# Minibinder mutations at the interface with a GntR family regulator

Target, a GntR family transcriptional regulator from Dactylosporangium (possibly a single domain of it): MDELVPGQVGFRDVAGALREQLVAKVYPPGAQLPSEASIARSFGCSRDTVRDAMDVLTVEGWVVRRRGRLAIVRPSQERVLIELPPDATVTVRPMTLPEADSYRCGQGVAMFEVRVGLECQLYRGDLFALTTRQASAG

Starting binder, 74 residues: SMLTLDELKAEFQRRAQRLIRENPGASIDELLEGANLIIQALRLYTPRDEASWRVVEDETVAIFREVRRLRAAQ

Predicted structure:
Amino acid sequence: MDELVPGQVGFRDVAGALREQLVAKVYPPGAQLPSEASIARSFGCSRDTVRDAMDVLTVEGWVVRRRGRLAIVRPSQERVLIELPPDATVTVRPMTLPEADSYRCGQGVAMFEVRVGLECQLYRGDLFALTTRQASAG
Amino acid sequence: SMLTLDELKAEFQRRAQRLIRENPGASIDELLEGANLIIQALRLYTPRDEASWRVVEDETVAIFREVRRLRAAQ
Repeated sequence: MDELVPGQVGFRDVAGALREQLVAKVYPPGAQLPSEASIARSFGCSRDTVRDAMDVLTVEGWVVRRRGRLAIVRPSQERVLIELPPDATVTVRPMTLPEADSYRCGQGVAMFEVRVGLECQLYRGDLFALTTRQASAG
Repeated sequence: SMLTLDELKAEFQRRAQRLIRENPGASIDELLEGANLIIQALRLYTPRDEASWRVVEDETVAIFREVRRLRAAQ
């Protein structure tokens, strides 16, 4: 964990420090994180600041928040399913450094490039899984 | 095509306002899930640079705070 200056800690600082721990697998996938109150004590900041940081990490796909329970690191097997369009072409590449910085995620995360005609959609491989559609609806 | 910083901010605000306006009976959990969907959709069209990701972070915090304010103020 990077050391932070007490009294100058914002949500970005907390999110950054926690993200480094997640990348380093200090808390591996599926592990419980400390309570927001405990994290706030560790950083010397308000619980609201930690909550903001946790919201950012949740959106980034690092954590899963659960009501009345401690947040967990997203299990590696839990992915959001994306149904591939019928004529999709999928390629896979590693995230670029700017992309990793933009998403605030770890190095080496795969990116799915899903192309349909002229459109290309990007999906993080650590958040999404691609599936084919069963013809149940028709 | 990617969004400019001003377009990105405007899209976050527009979609967040629409989410709240169109779902007056929604629970806090439903609104937070809707907010997450807005953020995920817009991140895919966000330029890959530091200024753009800071906007996404700031708007993420703003949307979640606003949703909690509107429902937790009861």

The site comprised the target's helical residues Phe11, Arg12, Arg19, Arg51, Asp52, Asp55, Val56, Thr58, Val59 and Glu60, together with its loop residues Gly61, Arg65, Arg66, Arg67 and Arg74. The starting binder faced it with helices 2 and 3 and the loop between them. All structures and effects on binding described here were computed, so they are plausible estimates rather than measurements.

In each round, a script mutated the parent sequence, meaning the best binder up to that point, and the variant was compared with it.

## Helices 2 and 3 around target Val59

In round 1, Asn36His+Trp53Lys was predicted to be beneficial. In helix 2, Asn36 had only grazed target Val59, whereas the larger histidine lay against target Thr58, Val59 and Val80. In helix 3, Trp53 had rested on target Ser102, and the lysine found no lasting partner. The binder also shifted, bringing its Gln40 and Leu44 against target Ile82. The histidine's broader contact may explain the gain, although neither mutation was tested alone. This variant became the parent sequence.

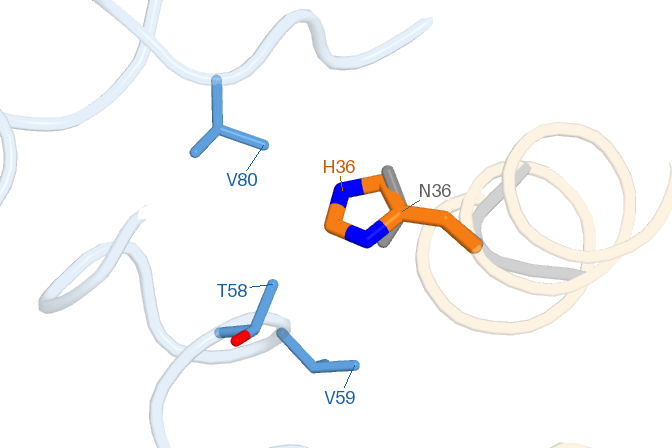
Asn36His beside target Thr58, Val59 and Val80, with the old side chain in gray, the new one in orange and target residues in blue. Dashes in these pictures mark polar contacts in a single prediction; the text counts only contacts that most of the models share.

Round 2 tested Ile39Leu in helix 2, which was predicted to be deleterious and was not kept. Both side chains touched target Val59, so the local contacts did not explain the result. Farther away, binder Leu44 and Tyr45 lost contact with target Val114 and Val116, respectively.

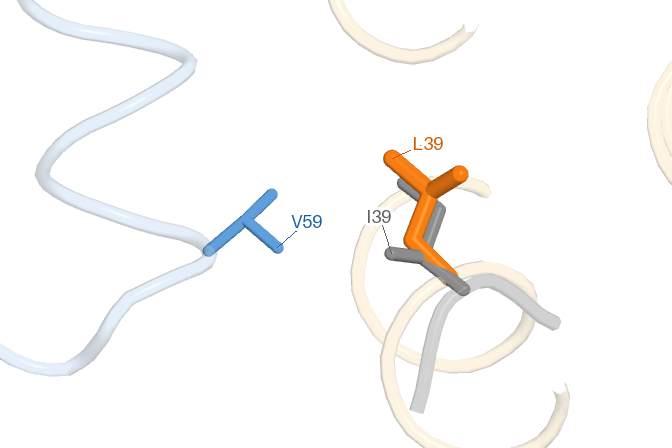
Ile39Leu next to target Val59.

Arg43Trp, also in helix 2, was predicted to be deleterious in round 3. The arginine had lain against target Val59 and hydrogen-bonded to its backbone, while the tryptophan made no persistent contact. The binder moved and gave up its contacts with target Val80 and Ile82. A rigid ring probably could not replace a long, flexible hydrogen-bond donor.

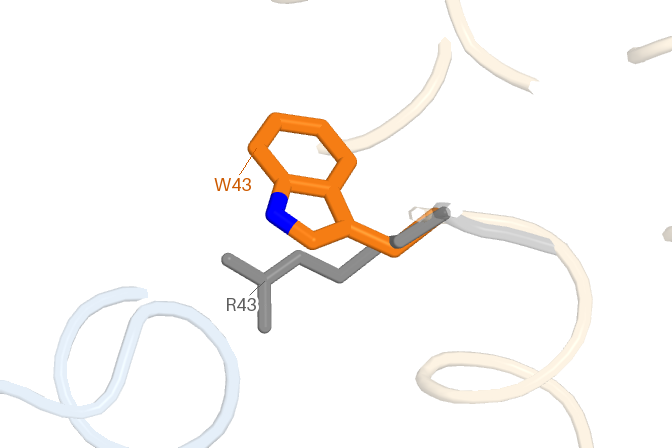
Arg43Trp, with no target residue near enough to be drawn.

In round 4, the prediction for Thr60Tyr was strongly deleterious. This helix 3 threonine had lightly touched target Asp55, Val56 and Val59, and with tyrosine the complex could not be modelled reliably. The space facing the target helix was probably too tight for an aromatic ring.

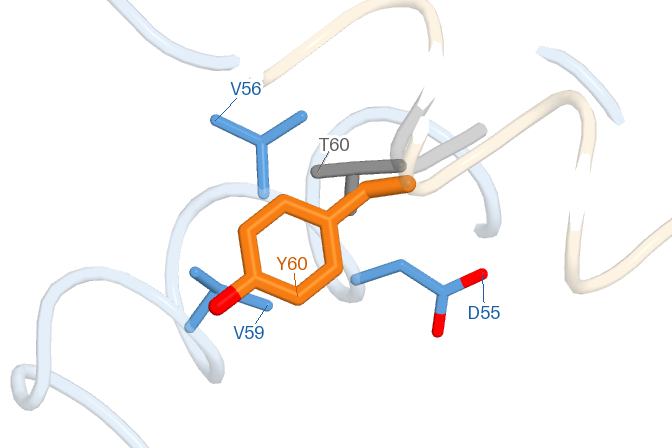
Thr60Tyr overlaid on the parent complex, near target Asp55, Val56 and Val59.

## The helix 3 face opposite target Asp55

Round 5 combined Asp58Ser+Phe64Arg and was predicted to be strongly deleterious. Binder Asp58 had formed a salt bridge with target Arg12, and Phe64 had covered target Asp55 and Val59. The variant had no dependable placement on the target. Removing a charge pair and putting a charge beside a nonpolar valine could each have contributed.

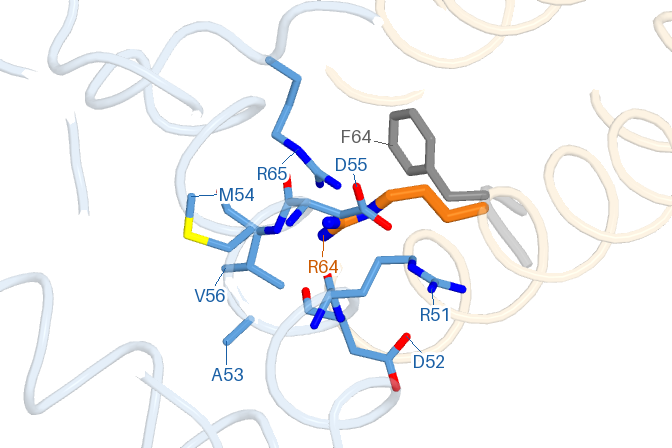
Phe64Arg overlaid on the parent complex, with target residues including Arg51, Asp52, Asp55 and Val56.

Ser1Gly+Phe64Val, in round 6, was predicted to be highly deleterious. At the binder's N terminus, glycine lost the serine's faint contact with target Val116. Valine at position 64 still touched target Asp55 but no longer reached Val59. The binder shifted, gaining a salt bridge from its Glu33 to target Arg74 while losing the one from its Asp29 to target Arg67. The smaller side chain at position 64 seemed the likelier cause, though it was not isolated.

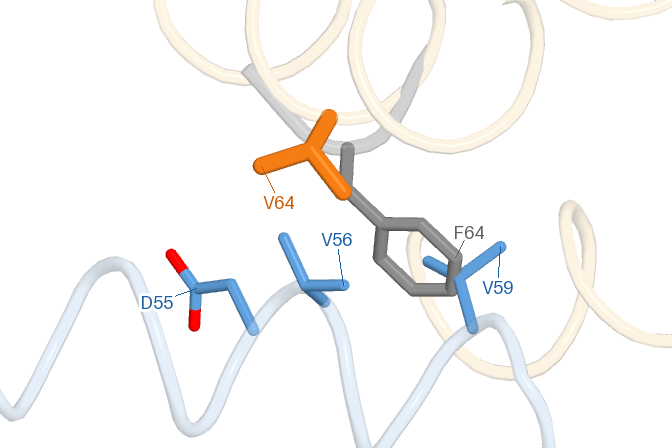
Phe64Val near target Asp55, Val56 and Val59.

For Thr46Ala+Phe64Tyr in round 7, the predicted effect was neutral, and the parent sequence was retained. Tyrosine preserved the phenylalanine's contacts with target Asp55 and Val59. In the binder's loop, alanine kept the threonine's backbone hydrogen bond to target Gln121, although nearby binder Arg48 lost its bond to the backbone of target Cys120. The result suggested that an aromatic ring suited position 64, with or without a hydroxyl group.

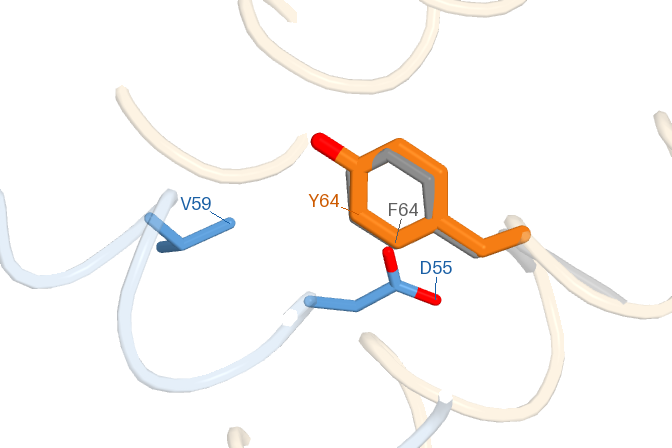
Phe64Tyr beside target Asp55 and Val59.

## Charged side chains and the connecting loop

In round 8, Asp29Gln in helix 2 was predicted to be neutral and was not adopted. The aspartate had paired with target Arg67, whereas the uncharged glutamine had no stable partner. Binder His36 also parted from target Val80. The salt bridge apparently contributed little, as is common for charge pairs exposed to water.

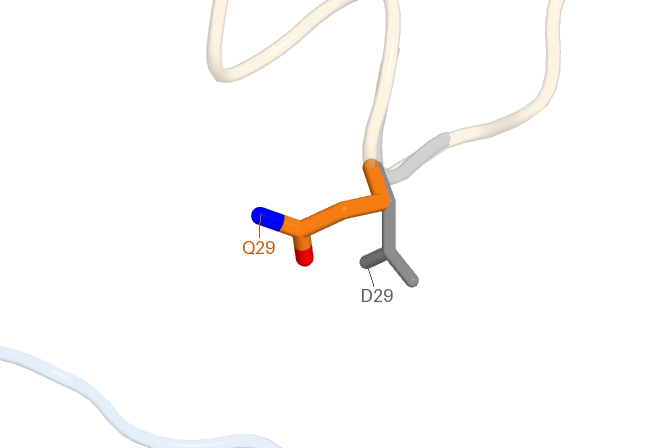
Asp29Gln, with no target residue within drawing distance.

A strongly deleterious effect was predicted for Arg43Tyr+Glu57Val in round 9. Binder Arg43 had hydrogen-bonded to the backbone of target Val59. Glu57, in helix 3, had rested against target Phe11 and Arg12 and formed a salt bridge with the latter, despite lying near the like-charged target Glu60. The variant could not be positioned with confidence. Either lost polar interaction might have been responsible.

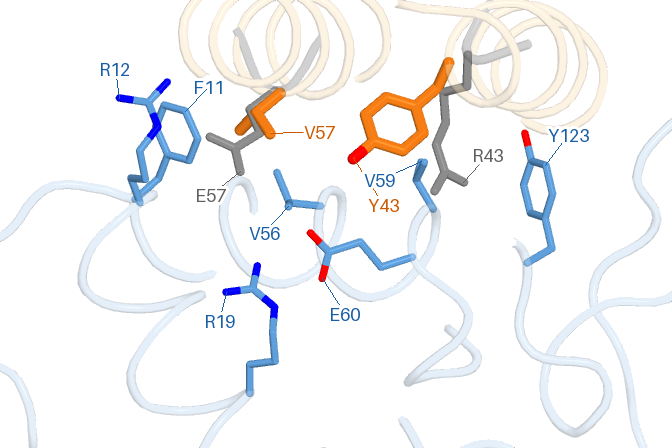
Arg43Tyr+Glu57Val overlaid on the parent complex, with target residues including Phe11, Arg12, Val59 and Glu60.

Round 10 introduced Arg43Tyr+Phe64Leu, which was predicted to be strongly deleterious. The tyrosine merely brushed target Glu60 in place of the arginine's hydrogen bond to target Val59. Leucine kept the phenylalanine's contact with target Asp55 but not with Val59. The binder adopted a different orientation, perhaps because both mutations loosened its hold on the same valine.

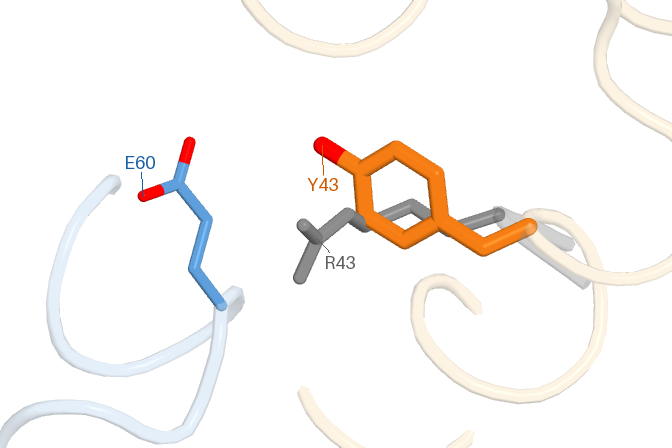
Arg43Tyr near target Glu60.

In round 11, Arg43Gln+Asp58Leu was predicted to be severely deleterious. Glutamine, shorter than arginine, only skimmed target Val59 and made no hydrogen bond to it. Leucine exchanged the aspartate's salt bridge with target Arg12 for contact with target Phe11. The binder slid off target Val80 and Ile82. The new hydrophobic contact apparently could not make up for the lost polar ones.

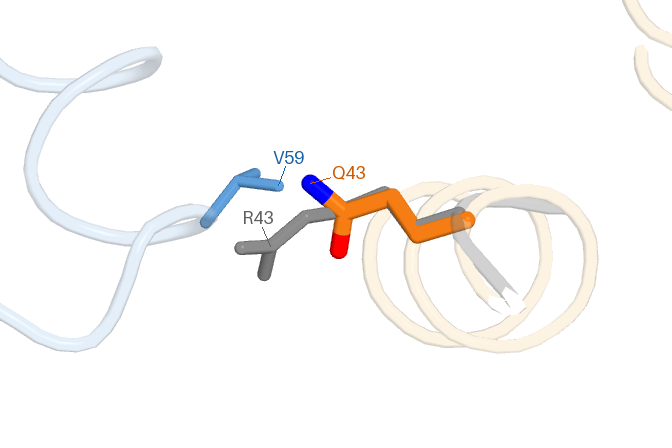
Arg43Gln beside target Val59.

The loop mutation Thr46Ile was predicted to be deleterious in round 12. The backbone hydrogen bond to target Gln121 disappeared, as did the bond from binder Arg48 to target Cys120, while binder Thr60 settled against target Asp55. Alanine had preserved the bond to Gln121, so isoleucine's greater bulk may have displaced the loop.

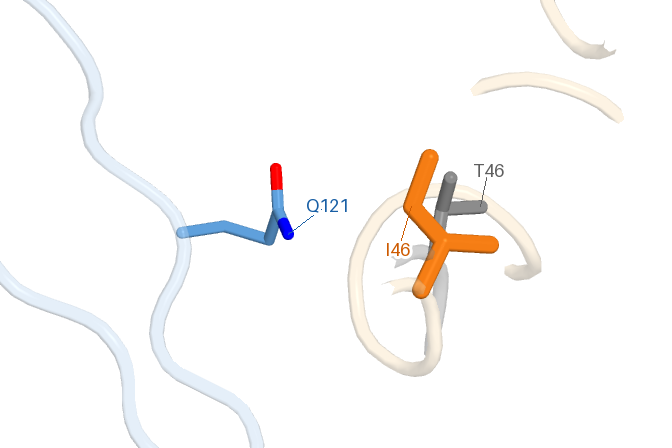
Thr46Ile near target Gln121.

Round 13 tested Glu57Trp alone, and it was predicted to be strongly deleterious. The glutamate had touched target Phe11 and paired with target Arg12, but the tryptophan variant yielded no reliable complex. This tied a large loss to position 57 itself, probably through the missing negative charge, the added bulk or both.

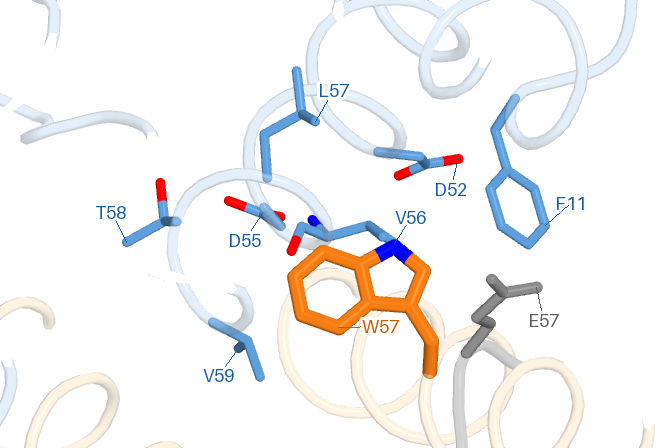
Glu57Trp overlaid on the parent complex, with target residues including Phe11, Asp52, Asp55 and Val56.

## Helix 2 near target Thr58 and helix 3 near target Arg12

In round 14, Leu32Ala in helix 2 was predicted to be beneficial. The leucine had made no consistent target contact, yet the smaller alanine sat against target Thr58. As the binder shifted, its Asp29 switched from target Arg67 to target Arg65, and its Glu33 formed a salt bridge with target Arg74. Binder His36 left target Thr58 and Val80. Trimming the side chain probably let helix 2 settle closer to the target. The variant became the new parent sequence.

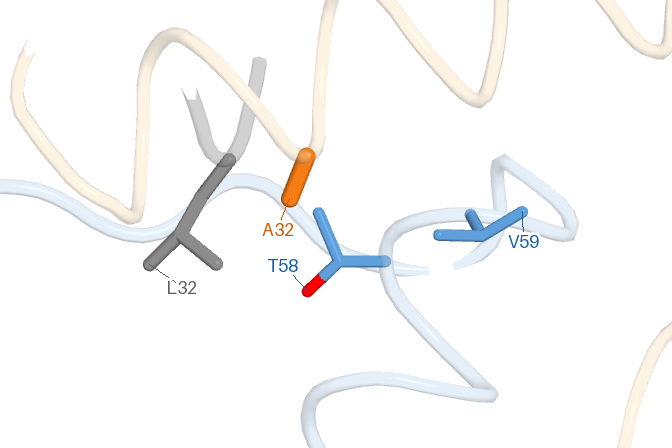
Leu32Ala beside target Thr58 and Val59.

Lys53Leu+Glu57Phe was predicted to be strongly deleterious in round 15. In the new parent, binder Glu57 formed salt bridges with target Arg12 and Arg19 and touched target Val56, while binder Lys53 lay near the like-charged Arg19. The variant could not be placed reliably. Any relief from removing that repulsion was probably outweighed by losing the glutamate.

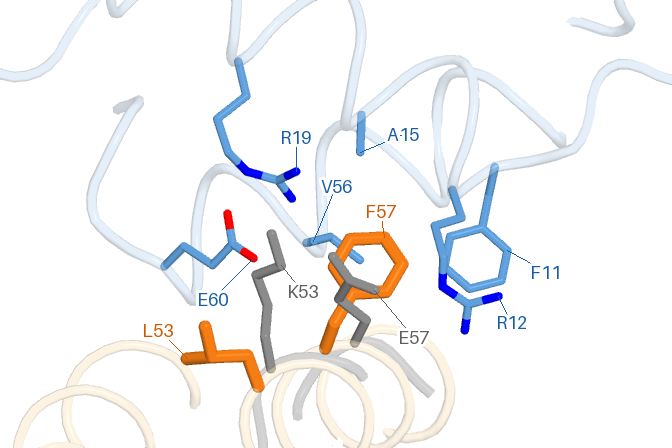
Lys53Leu+Glu57Phe overlaid on the parent complex, with target residues including Arg12, Arg19, Val56 and Glu60.

In round 16, the prediction for His36Asn+Glu57Ile was highly deleterious. Binder His36 had by then come to lie against target Val59 and Gly61, hydrogen-bonding to the Val59 backbone. Restoring asparagine while removing the charge that paired with target Arg12 and Arg19 left no credible binding arrangement. Because every replacement of Glu57 had fared badly, the result said little about His36 alone.

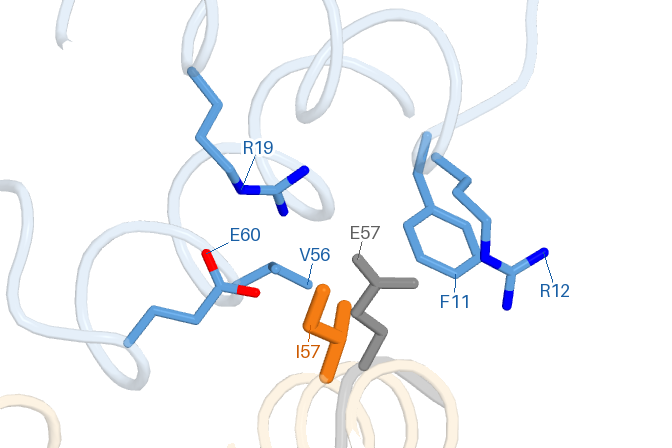
Glu57Ile overlaid on the parent complex, with target residues including Phe11, Arg12, Arg19 and Val56.

Round 17 placed Leu37Arg in helix 2, with a deleterious predicted effect. The leucine had touched target Val109, whereas the arginine reached target Ala135. The binder shifted, and its Gln40 gained a hydrogen bond to the backbone of target Val59. However, binder Asp29 separated from target Arg65, and binder Ala32 from target Thr58. The mutation seemed to undo part of the fit reached in round 14.

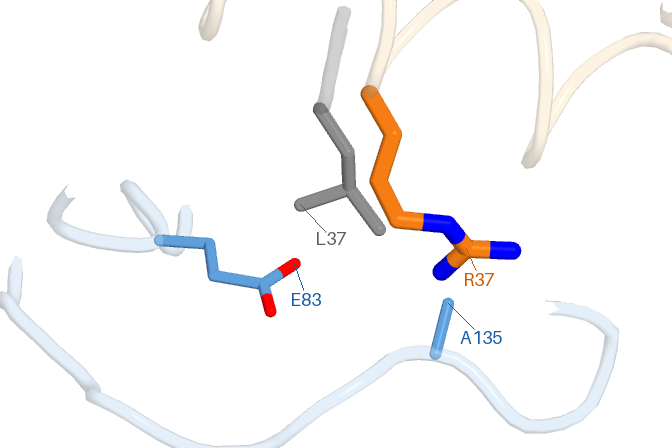
Leu37Arg near target Glu83 and Ala135.

Glu57Trp+Arg68Asn, in round 18, was predicted to be strongly deleterious. Binder Arg68, in helix 3, had formed a salt bridge with target Asp55 and rested against target Arg51, close to the positive charges of that residue and target Arg65. With both it and the Glu57 charge replaced, no trustworthy complex emerged. Glu57Trp alone had done the same in an earlier parent, so the role of Arg68 remained unresolved.

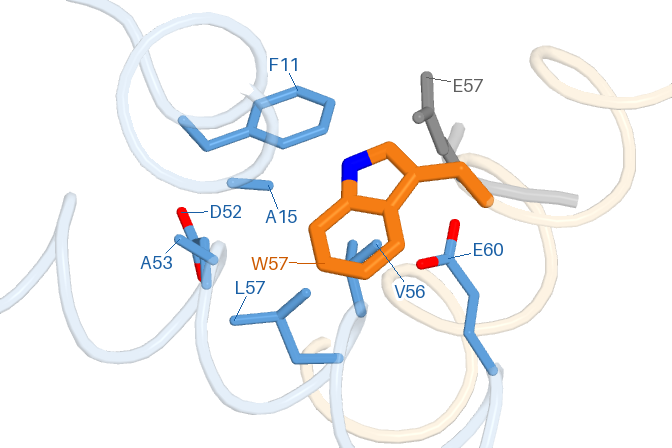
Glu57Trp overlaid on the parent complex, with target residues including Phe11, Ala15, Val56 and Glu60.

In round 19, Ile39Leu+Leu44Lys was predicted to be beneficial, and both mutations were kept. Ile39 had only grazed target Val59 in this parent, and leucine made fuller contact. Loop position 44 had no lasting target partner as either leucine or lysine, so a charged residue may have suited it by facing water. Since Ile39Leu alone had been deleterious in round 2, the gain could reflect the lysine, the shift after Leu32Ala or both.

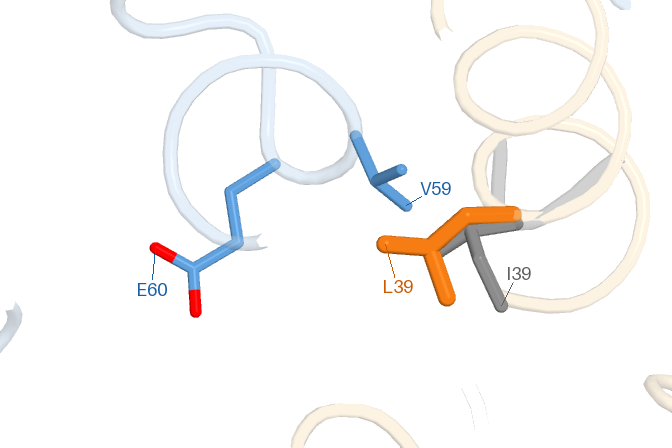
Ile39Leu beside target Val59 and Glu60.

## The resulting complex

The best design came from round 19 and carried Leu32Ala+Asn36His+Ile39Leu+Leu44Lys+Trp53Lys. It was predicted to be much better than the starting binder, and its interface was modelled with confidence.

Final binder: SMLTLDELKAEFQRRAQRLIRENPGASIDELAEGAHLILQALRKYTPRDEASKRVVEDETVAIFREVRRLRAAQ

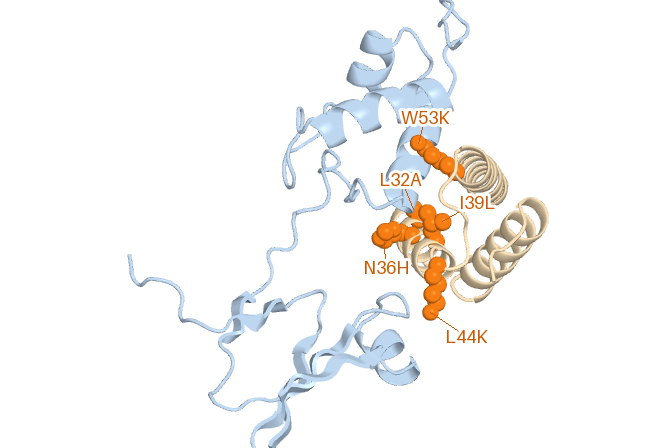
The final complex, with the target in pale blue, the binder in pale orange and the side chains that differ from the start as orange spheres.

## What the predictions favored at this site

The predictions favored a close, largely nonpolar fit around target Val59, provided by binder Phe12, Ala35, His36, Leu39 and Thr60. His36 added a hydrogen bond to that residue's backbone. Small side chains suited the tight positions, with alanine preferred to leucine at binder position 32 and threonine to tyrosine at position 60. Position 64, over target Asp55, appeared to need an aromatic ring, although it was only ever changed alongside another position.

Complementary charges surrounded this patch. The clearest preference was for binder Glu57, opposite target Arg12 and Arg19, since every variant with a hydrophobic residue there was predicted to be far worse. Binder Asp58 also paired with target Arg12, and both double mutants that removed it fared poorly. Binder Arg65 and Arg68 met target Asp52 and Asp55, and binder Asp29 and Glu33 met target Arg65 and Arg74. Of these, only Asp29 was tested alone, and it was dispensable in an earlier arrangement.

The predictions argued against removing the acidic side chains that face target Arg12, adding bulk at binder position 46 or 60, and placing arginine at position 37. They also disfavored replacing binder Arg43, although that was tested only before round 14 and the residue was not among the final contacts. Small shifts of the binder changed which residues met, so a mutation's predicted value could depend on the parent sequence in which it was made.